The target is an M48 family metallopeptidase from Actinomycetota.

Target sequence: MPVDQRDRHVDNLVARVERQRSAEHIDLLDRAQTLSRRFDLPRPTSVQWSARQKLRWGSCTPSEGSIRISDRMASFPAWVIDYVLVHELAHLTEPNHSRRFHELVAAYPKAERAEGFLIAVSLGHAGDLADAPQQCVVDLQ

Starting minibinder sequence: SEEEDEELEEDVEELMAKLTEEQRKELASLMEEVQNAKSEEARYKAIIKLFQAWEKIVYERFPDEKKADRIFKYLMKKMFRKYLEKRKKNQ

Computed backbone of the complex, before any changes:
């Protein structure tokens, strides 16, 4: 039994290291600030990768101007990462999925394609255990 | 809307009918890779390959990026919805 737990522990560490290496190539704050200027979105104070985001691809704390992005996305195409950034940038001023929120996100041209990608990833996950229910992907909109 | 979905379904049906045998084999192999992936990272890499193969096919057929993007989203929903339903029945 202890040997089995050690093997799972090693596998988890390897997965974390691989995600961290991918994340090192991406300056999230620079990307988010560029998107903010390009699409006239609220400006963030900080944007960080998070290993703790298991149920959502992103989240924000509007009072702090901070955004967190799941490190599971580090190897995703940049236009998917940018979609989640746009989504969270819009949440800095629009906490609900209001009409105004949707107008802000719609400024990003690849929004529908990125949604399709996230749907595929979330549905491919459904039988394994990763609880990324359909509503989590829909809630990003 | 039901009218928009009907147009997308017709477009997807036409796209599927015009796939070459080589494209069908490649897409089937990539989907099998997604289904057989042994780790989360391997599955993401397989999904990216599948997306890239579909993107190439759809972009060549539908040069309007907004239409192509809607077709991608619809195709992903359709393709993976059946997979999810099959796994729920095995629960």
């Amino acid at each position: 039994m202890p040997v089995d737990q050690r093997d799972r522990h090693v596998d988890n560490l390897v997965a974390r290291v691989e995600r961290q290496r991918s994340a090192e190539h991406i300056d999230l704050l620079d990307r988010a600030q560029t998107l903010s200027r390009r699409f006239d979105l609220p400006r963030p104070t900080s944007v960080q990768w998070s290993a703790r985001q298991k149920l959502r691809w992103g989240s924000c704390t509007p009072s702090e101007g901070s955004i967190r992005i799941s490190d599971r996305m580090a190897s995703f195409p940049a236009w998917v990462i940018d979609y989640v950034l746009v989504h969270e940038l819009a949440h800095l001023t629009e906490p609900n999925h209001s009409r105004r929120f949707h107008e802000l996100v719609a400024a990003y041209p690849k929004a529908e394609r990125a949604e399709g990608f996230l749907i595929a990833v979330s549905l491919g996950h459904a039988g394994d255990l990763a609880d990324a229910p359909q509503q989590c992907v829909v809630d990003l909109q | 809307s039901e009218e928009e979905d009907e147009e997308l379904e017709e477009d997807v049906e036409e796209l599927m009918a015009k796939l070459t045998e080589e494209q069908r084999k490649e897409l089937a192999s990539l989907m099998e890779e997604v289904q057989n992936a042994k780790s989360e990272e391997a599955r993401y890499k397989a999904i990216i390959k599948l997306f890239q193969a579909w993107e190439k096919i759809v972009y060549e057929r539908f040069p309007d990026e907004k239409k192509a993007d809607r077709i991608f989203k619809y195709l992903m929903k359709k393709m993976f919805r059946k997979y999810l339903e099959k796994r729920k029945k095995n629960q």

All structures and binding effects described here are computed, and none has been measured.

The first mutant is Y44F/F80R. In the starting binder, Y44 on helix 3 rests against the target's F76, V121 and H125, and F80 on helix 4 against its A120 and L123. The pair is predicted to stabilize the complex and is carried forward. F44 lies on target V121 and G124. R80 lays its stem along I119 and L123 and hydrogen-bonds to S122 and the backbone of A130. Arginine may suit a site that offers both nonpolar surface and polar partners, although the two changes cannot be judged separately.

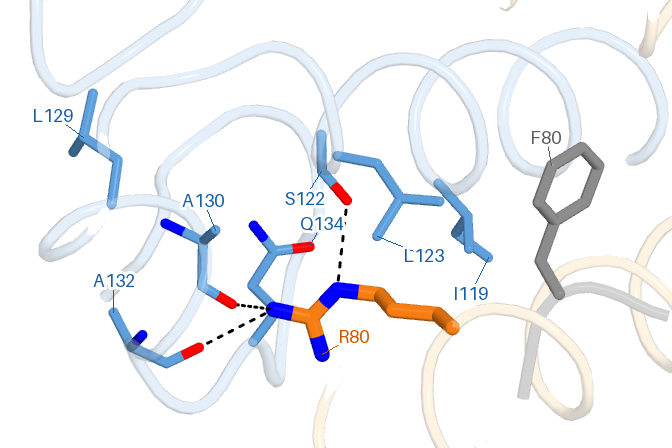
F80R near target I119, S122, L123 and A130, with the old side chain gray, the new one orange and target residues blue. In every panel, a dashed line is a polar contact in that particular model; the text goes by what most predictions agree on, which may be fewer bonds.

R43K/R87E alters two binder arginines, on helices 3 and 4, that touch the target's G124 and G127 respectively. Predicted binding is essentially unchanged, and the mutant is set aside. The binder shifts position, with K43 still against G124 and E87 finding no lasting partner. Neither arginine appears essential.

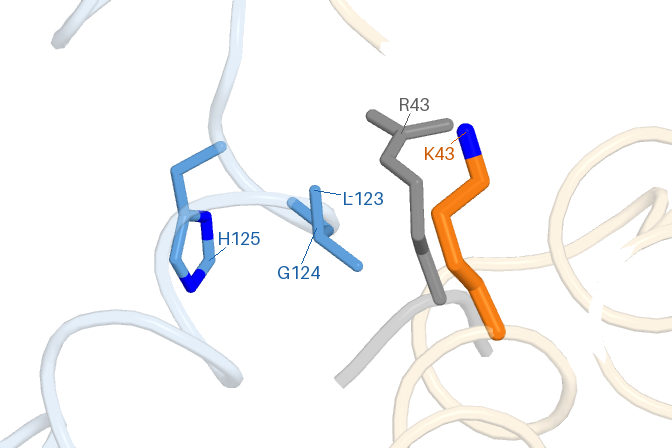
R43K with target L123, G124 and H125.

Q52M replaces a helix 3 glutamine that has no persistent contact with the target. This mutant is expected to be a weaker binder than the best design so far and is dropped. The methionine makes no lasting contact either. Binder F44 loses touch with target V121, but the contacts do not reveal why.

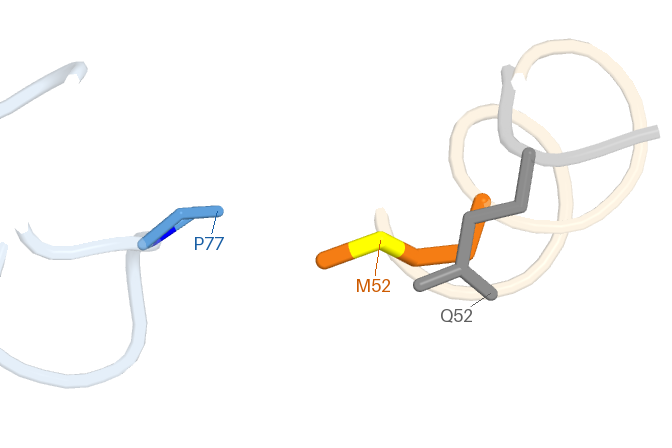
Q52M near target P77.

In I47N/R87K, the helix 3 isoleucine being replaced sits on the target's A120, V121 and L123, and the arginine touches G127. The changes are predicted to destabilize the complex and are not kept. K87 preserves the G127 contact, whereas N47 retains only V121, adding a hydrogen bond to its backbone. That bond is probably poor compensation for uncovering part of a hydrophobic patch.

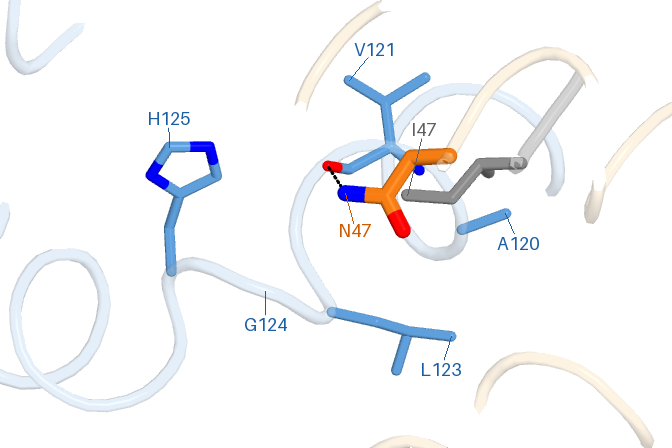
I47N with target A120, V121 and L123.

Next comes E40F/F44Y/K73Q/R87E. Binder E40 on helix 3 and K73 on helix 4 form salt bridges with the target's R72 and E115, while F44 touches V121 and G124, and R87 touches G127. A much weaker binder is expected, and the mutant is discarded. F40 lies against target R72 and H125, Y44 reaches W57, F76, V121 and H125, Q73 hydrogen-bonds to E115, and E87 has no steady partner. The added aromatic contacts may fail to repay the loss of two salt bridges, though no single change can be blamed.

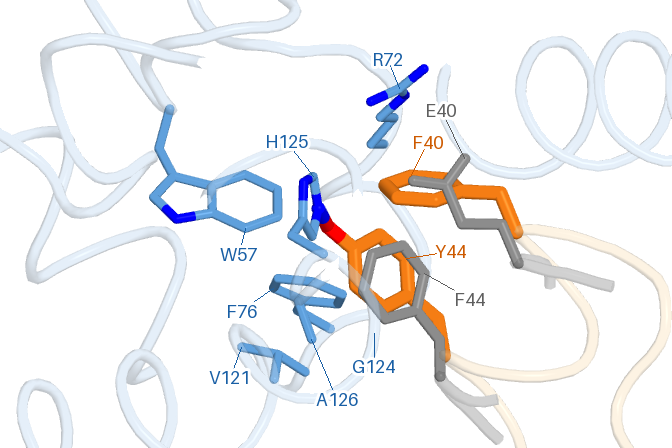
F44Y and E40F with target W57, R72, F76, V121 and H125.

D69N removes the charge from a helix 4 residue that only grazes the target's P109, E112 and R113. The complex is predicted to be about as stable as before, so D69 stays. Asparagine sits just as loosely. With both an acidic and a basic target residue nearby, the charge may bring little net benefit.

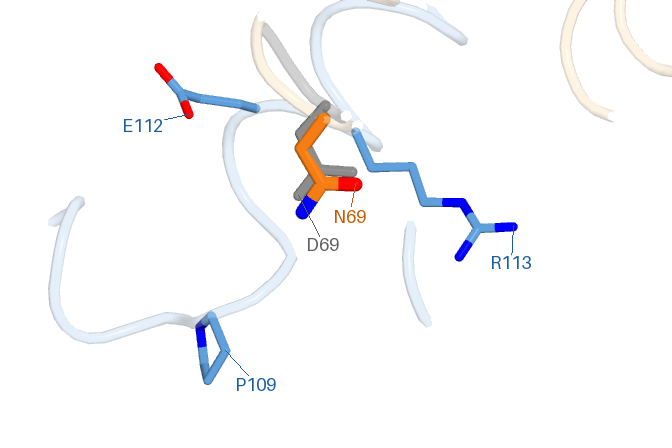
D69N with target P109, E112 and R113.

E41D/I47D changes two helix 3 residues: E41, which currently has no steady partner, and I47, on the target's A120, V121 and L123. The mutant is expected to be a weaker binder and is rejected. D41 touches target A15 and pairs with R19, but also approaches the like charge of E18. D47 loses the hydrophobic patch altogether. Together with the asparagine result, this suggests that short polar side chains are ill suited to position 47.

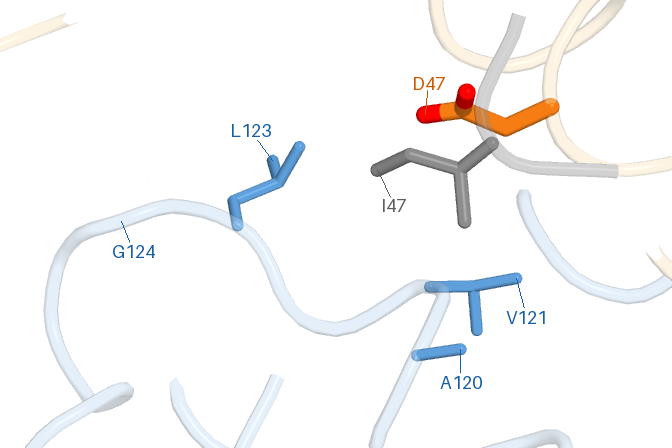
I47D with target A120, V121 and L123.

Y59D replaces a helix 3 tyrosine that leans on the target's R113. On its own, this change is predicted to stabilize the complex, and it joins the best design so far. The aspartate forms a salt bridge with R113, and binder F72 now also rests against that arginine. A complementary charge seems to serve this site better than an aromatic ring.

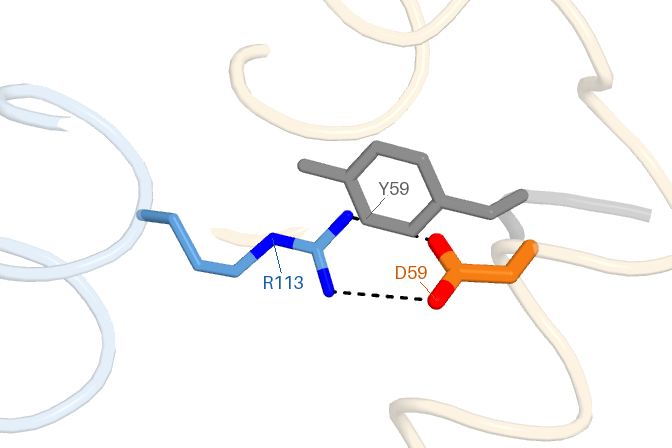
Y59D beside target R113.

F72Y/K73R/R80K/Y83Q lies wholly on helix 4. Binder F72 touches target R113 and G116, K73 pairs with E115, R80 spans I119, L123, A130 and L140 while bonding to S122, and Y83 rests on L123. The prediction shows no clear gain or loss, and none of the changes is adopted. Y72 stays on R113, R73 keeps the salt bridge, and K80 holds I119 and bonds to the backbone of S122. Q83 makes no lasting contact. The three conservative changes probably preserve enough of the original chemistry.

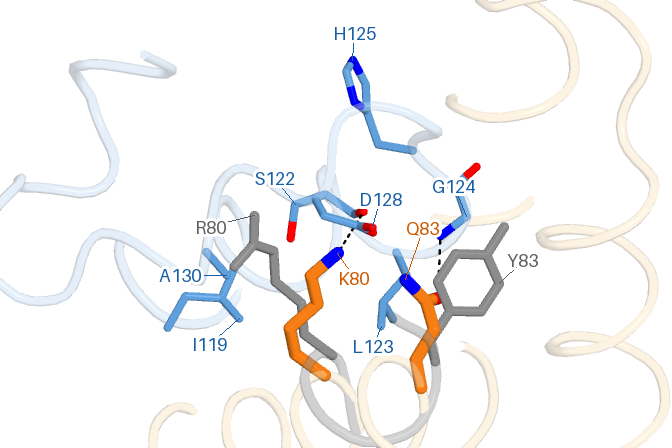
R80K and Y83Q with target I119, S122 and L123.

In E55K/E65Q/D69S/R70L, the outgoing E55 on helix 3 and D69 on helix 4 both form salt bridges with the target's R113. Binder E65 brushes K110, and R70 lies against E112. The combination is predicted to destabilize the complex severely and is discarded. K55 brings a positive charge close to R113, Q65 only grazes that arginine, S69 hydrogen-bonds to it, and L70 remains on E112. Exchanging two salt bridges for a repulsion is the likely cost, though the charge reversal is not tested alone.

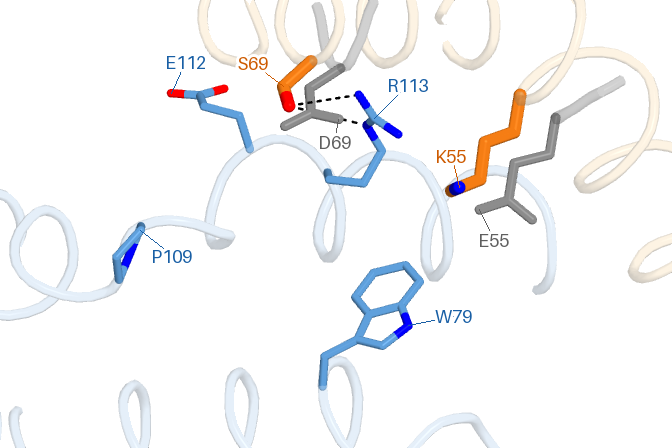
D69S and E55K with target P109, E112 and R113.

I47R/D59H/F72T/R80Y involves both binding helices. I47 covers the target's A120, V121 and L123, D59 and F72 engage R113, and R80 occupies the site around I119 and S122. The mutant is expected to bind about as well as the best design so far, which stands. R47 covers the same patch and bonds to the backbone of L123, suggesting that a long stem can supply the nonpolar surface that asparagine and aspartate lack. Y80 lies on L123 and L129 and bonds to the backbone of G127. H59 and T72 largely let go of R113, but binder E65 now pairs with it, perhaps in compensation.

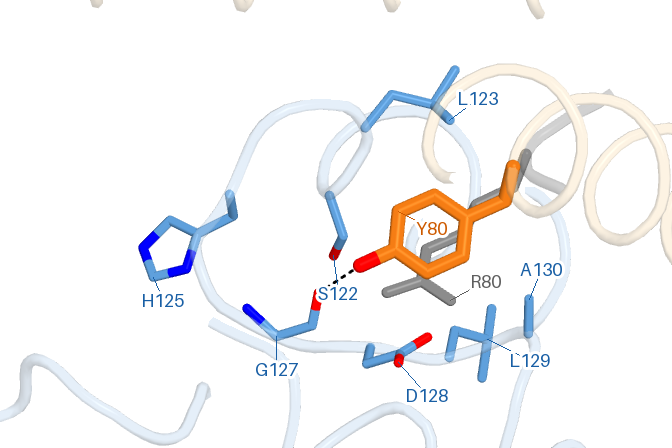
R80Y with target L123, G127 and L129.

I48V/Q52M shortens a helix 3 isoleucine that touches the target's F117 and again replaces the unengaged Q52. Little difference in stability is predicted, and the pair is left behind. Neither new residue holds a steady contact, so the one between I48 and F117 seems dispensable here. The contacts do not explain why M52 is tolerated this time.

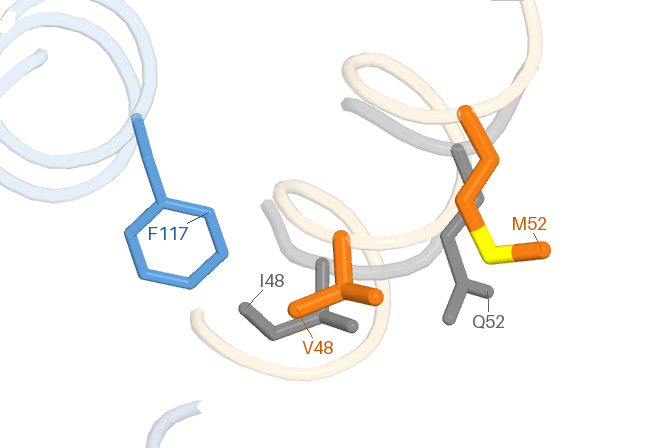
I48V and Q52M near target F117.

I47L/D69N/F72Q/R87F again alters the binder residue on target A120, V121 and L123. On helix 4, D69 pairs with R113, F72 touches R113 and G116, and R87 touches A126. This mutant is expected to be a stronger binder and becomes the best design so far. L47 keeps all three hydrophobic contacts. N69 hydrogen-bonds to R113 and the backbone of P109, Q72 lies against R113, and F87 has no lasting partner. Binder F51 also reaches R113. A better fit around that arginine may contribute, but D69N alone made no clear difference earlier, and the gain belongs to the set.

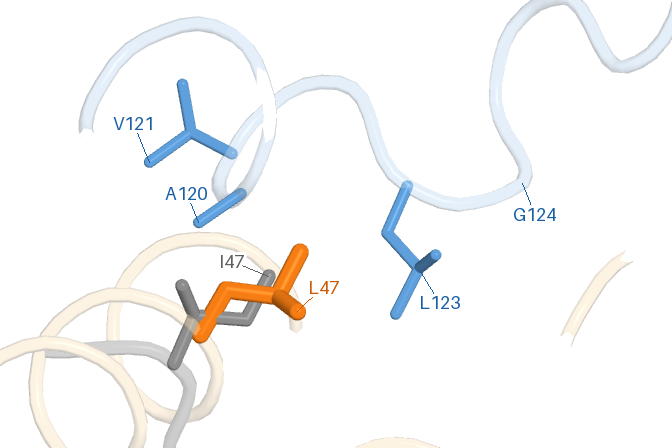
I47L with target A120, V121 and L123.

Q72L puts a nonpolar side chain in place of the binder glutamine resting on target R113. It is predicted neither to stabilize nor to destabilize the complex appreciably, and Q72 is retained. Leucine makes the same contact, so the amide appears unnecessary.

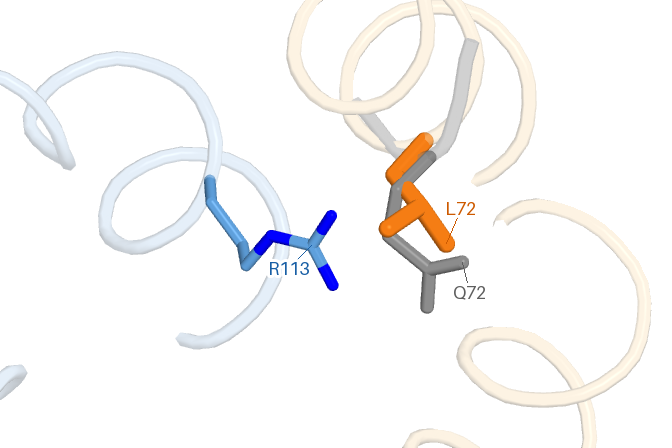
Q72L beside target R113.

R43Q replaces a helix 3 arginine that now hydrogen-bonds to the backbone of target L123. Expected binding stays level, and the change is not taken up. Q43 rests on G124 without that bond. As with lysine earlier, the position appears tolerant.

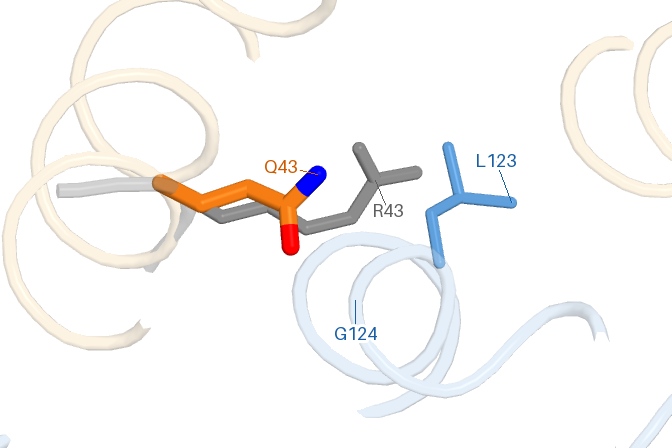
R43Q with target L123 and G124.

E40K/R43Q/F51A/Y83I includes F51, a helix 3 residue surrounded by the target's W79, R113, G116, F117 and A120. Binder E40 pairs with target R72, R43 bonds to L123, and Y83 covers L123 and G124. The set is predicted to destabilize the complex and is dropped. A51 reaches only F117, K40 scarcely meets R72, and Q43 and I83 touch L123. Since R43Q alone has little effect, the emptied pocket and the broken salt bridge are plausible causes.

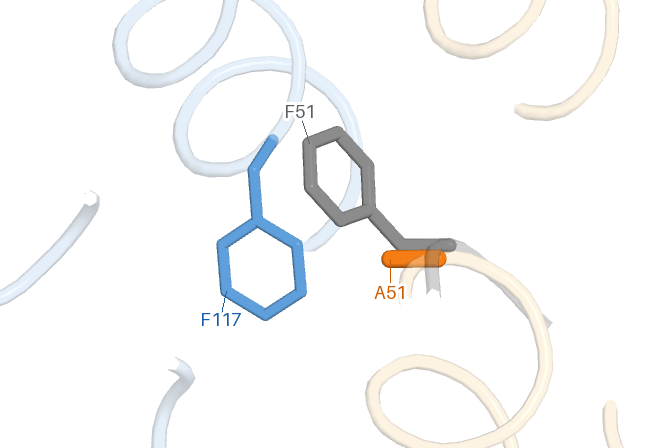
F51A near target F117, with the old binder overlaid on the new pose.

E41M/K45H/F51I/L84S revisits the F51 pocket. On helix 3, E41 and K45 currently pair with the target's R19 and E18, and on helix 4, L84 touches A130. The mutant is expected to be neither a stronger nor a weaker binder, and it is set aside. I51 keeps F117 and A120, M41 lies against R19, and H45 and S84 merely brush S75 and L123. Isoleucine may fill enough of the pocket, and these two salt bridges appear expendable.

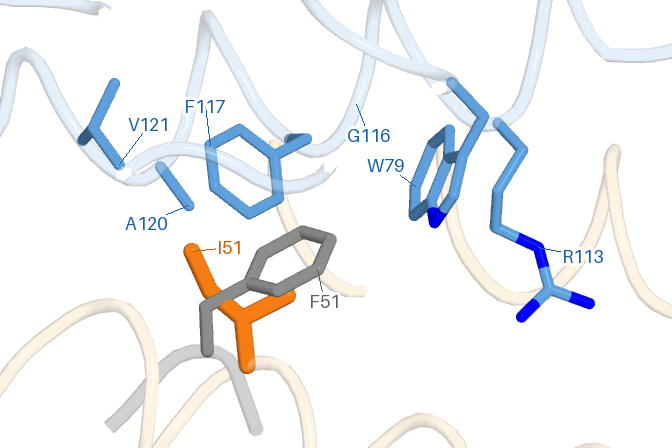
F51I with target W79, R113, F117 and A120.

S39N changes a binder loop residue that lightly touches the target's N12. Predicted stability hardly moves, and serine stays. N39 has no steady contact, as fits a position at the margin of the interface.

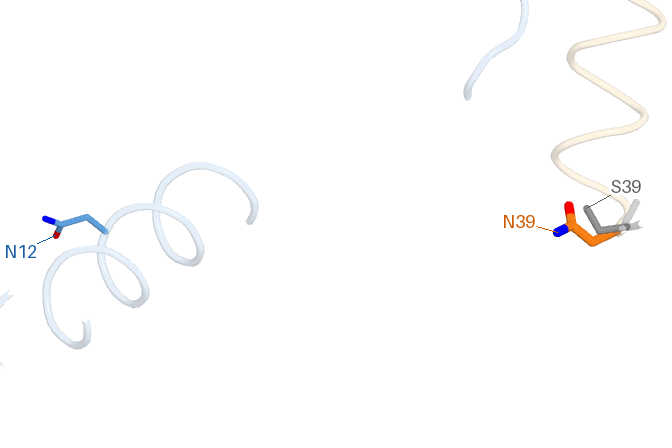
S39N near target N12.

The best design overall carries Y44F/I47L/Y59D/D69N/F72Q/F80R/R87F. It is expected to be a much stronger binder than the starting design, and its interface is modelled with confidence.

Final sequence: SEEEDEELEEDVEELMAKLTEEQRKELASLMEEVQNAKSEEARFKALIKLFQAWEKIVDERFPDEKKANRIQKYLMKKMRRKYLEKFKKNQ

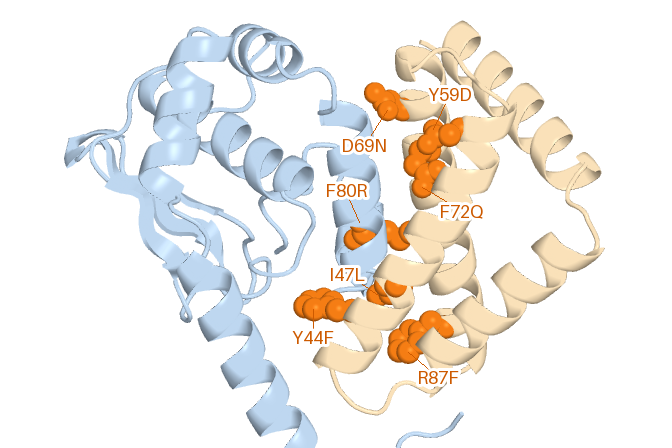
The final complex, with the target pale blue, the binder pale orange and side chains that differ from the start as orange spheres.

The predictions favor a binder that covers the target's hydrophobic surface at F117, I119, A120, V121 and L123 and meets the flanking charges with opposite ones. On helix 3, this means phenylalanine at 44, leucine or another side chain with ample nonpolar surface at 47, and a bulky hydrophobic residue at 51. On helix 4, M76 lies on target I119 and A120, and position 80 suits a long side chain that can both pack and hydrogen-bond.

Target R113 is best met by acids at binder positions 55 and 59, supported by a hydrogen-bonding residue at 69. The favored designs also keep an acid at 40 for target R72 and a base at 73 for E115. Binder positions 39, 43, 72 and 87 appear permissive. Judging from mutants with several changes, the features to avoid are a short polar residue at 47, alanine at 51, loss of the salt bridges at 40 and 73, and a positive charge at 55, facing R113.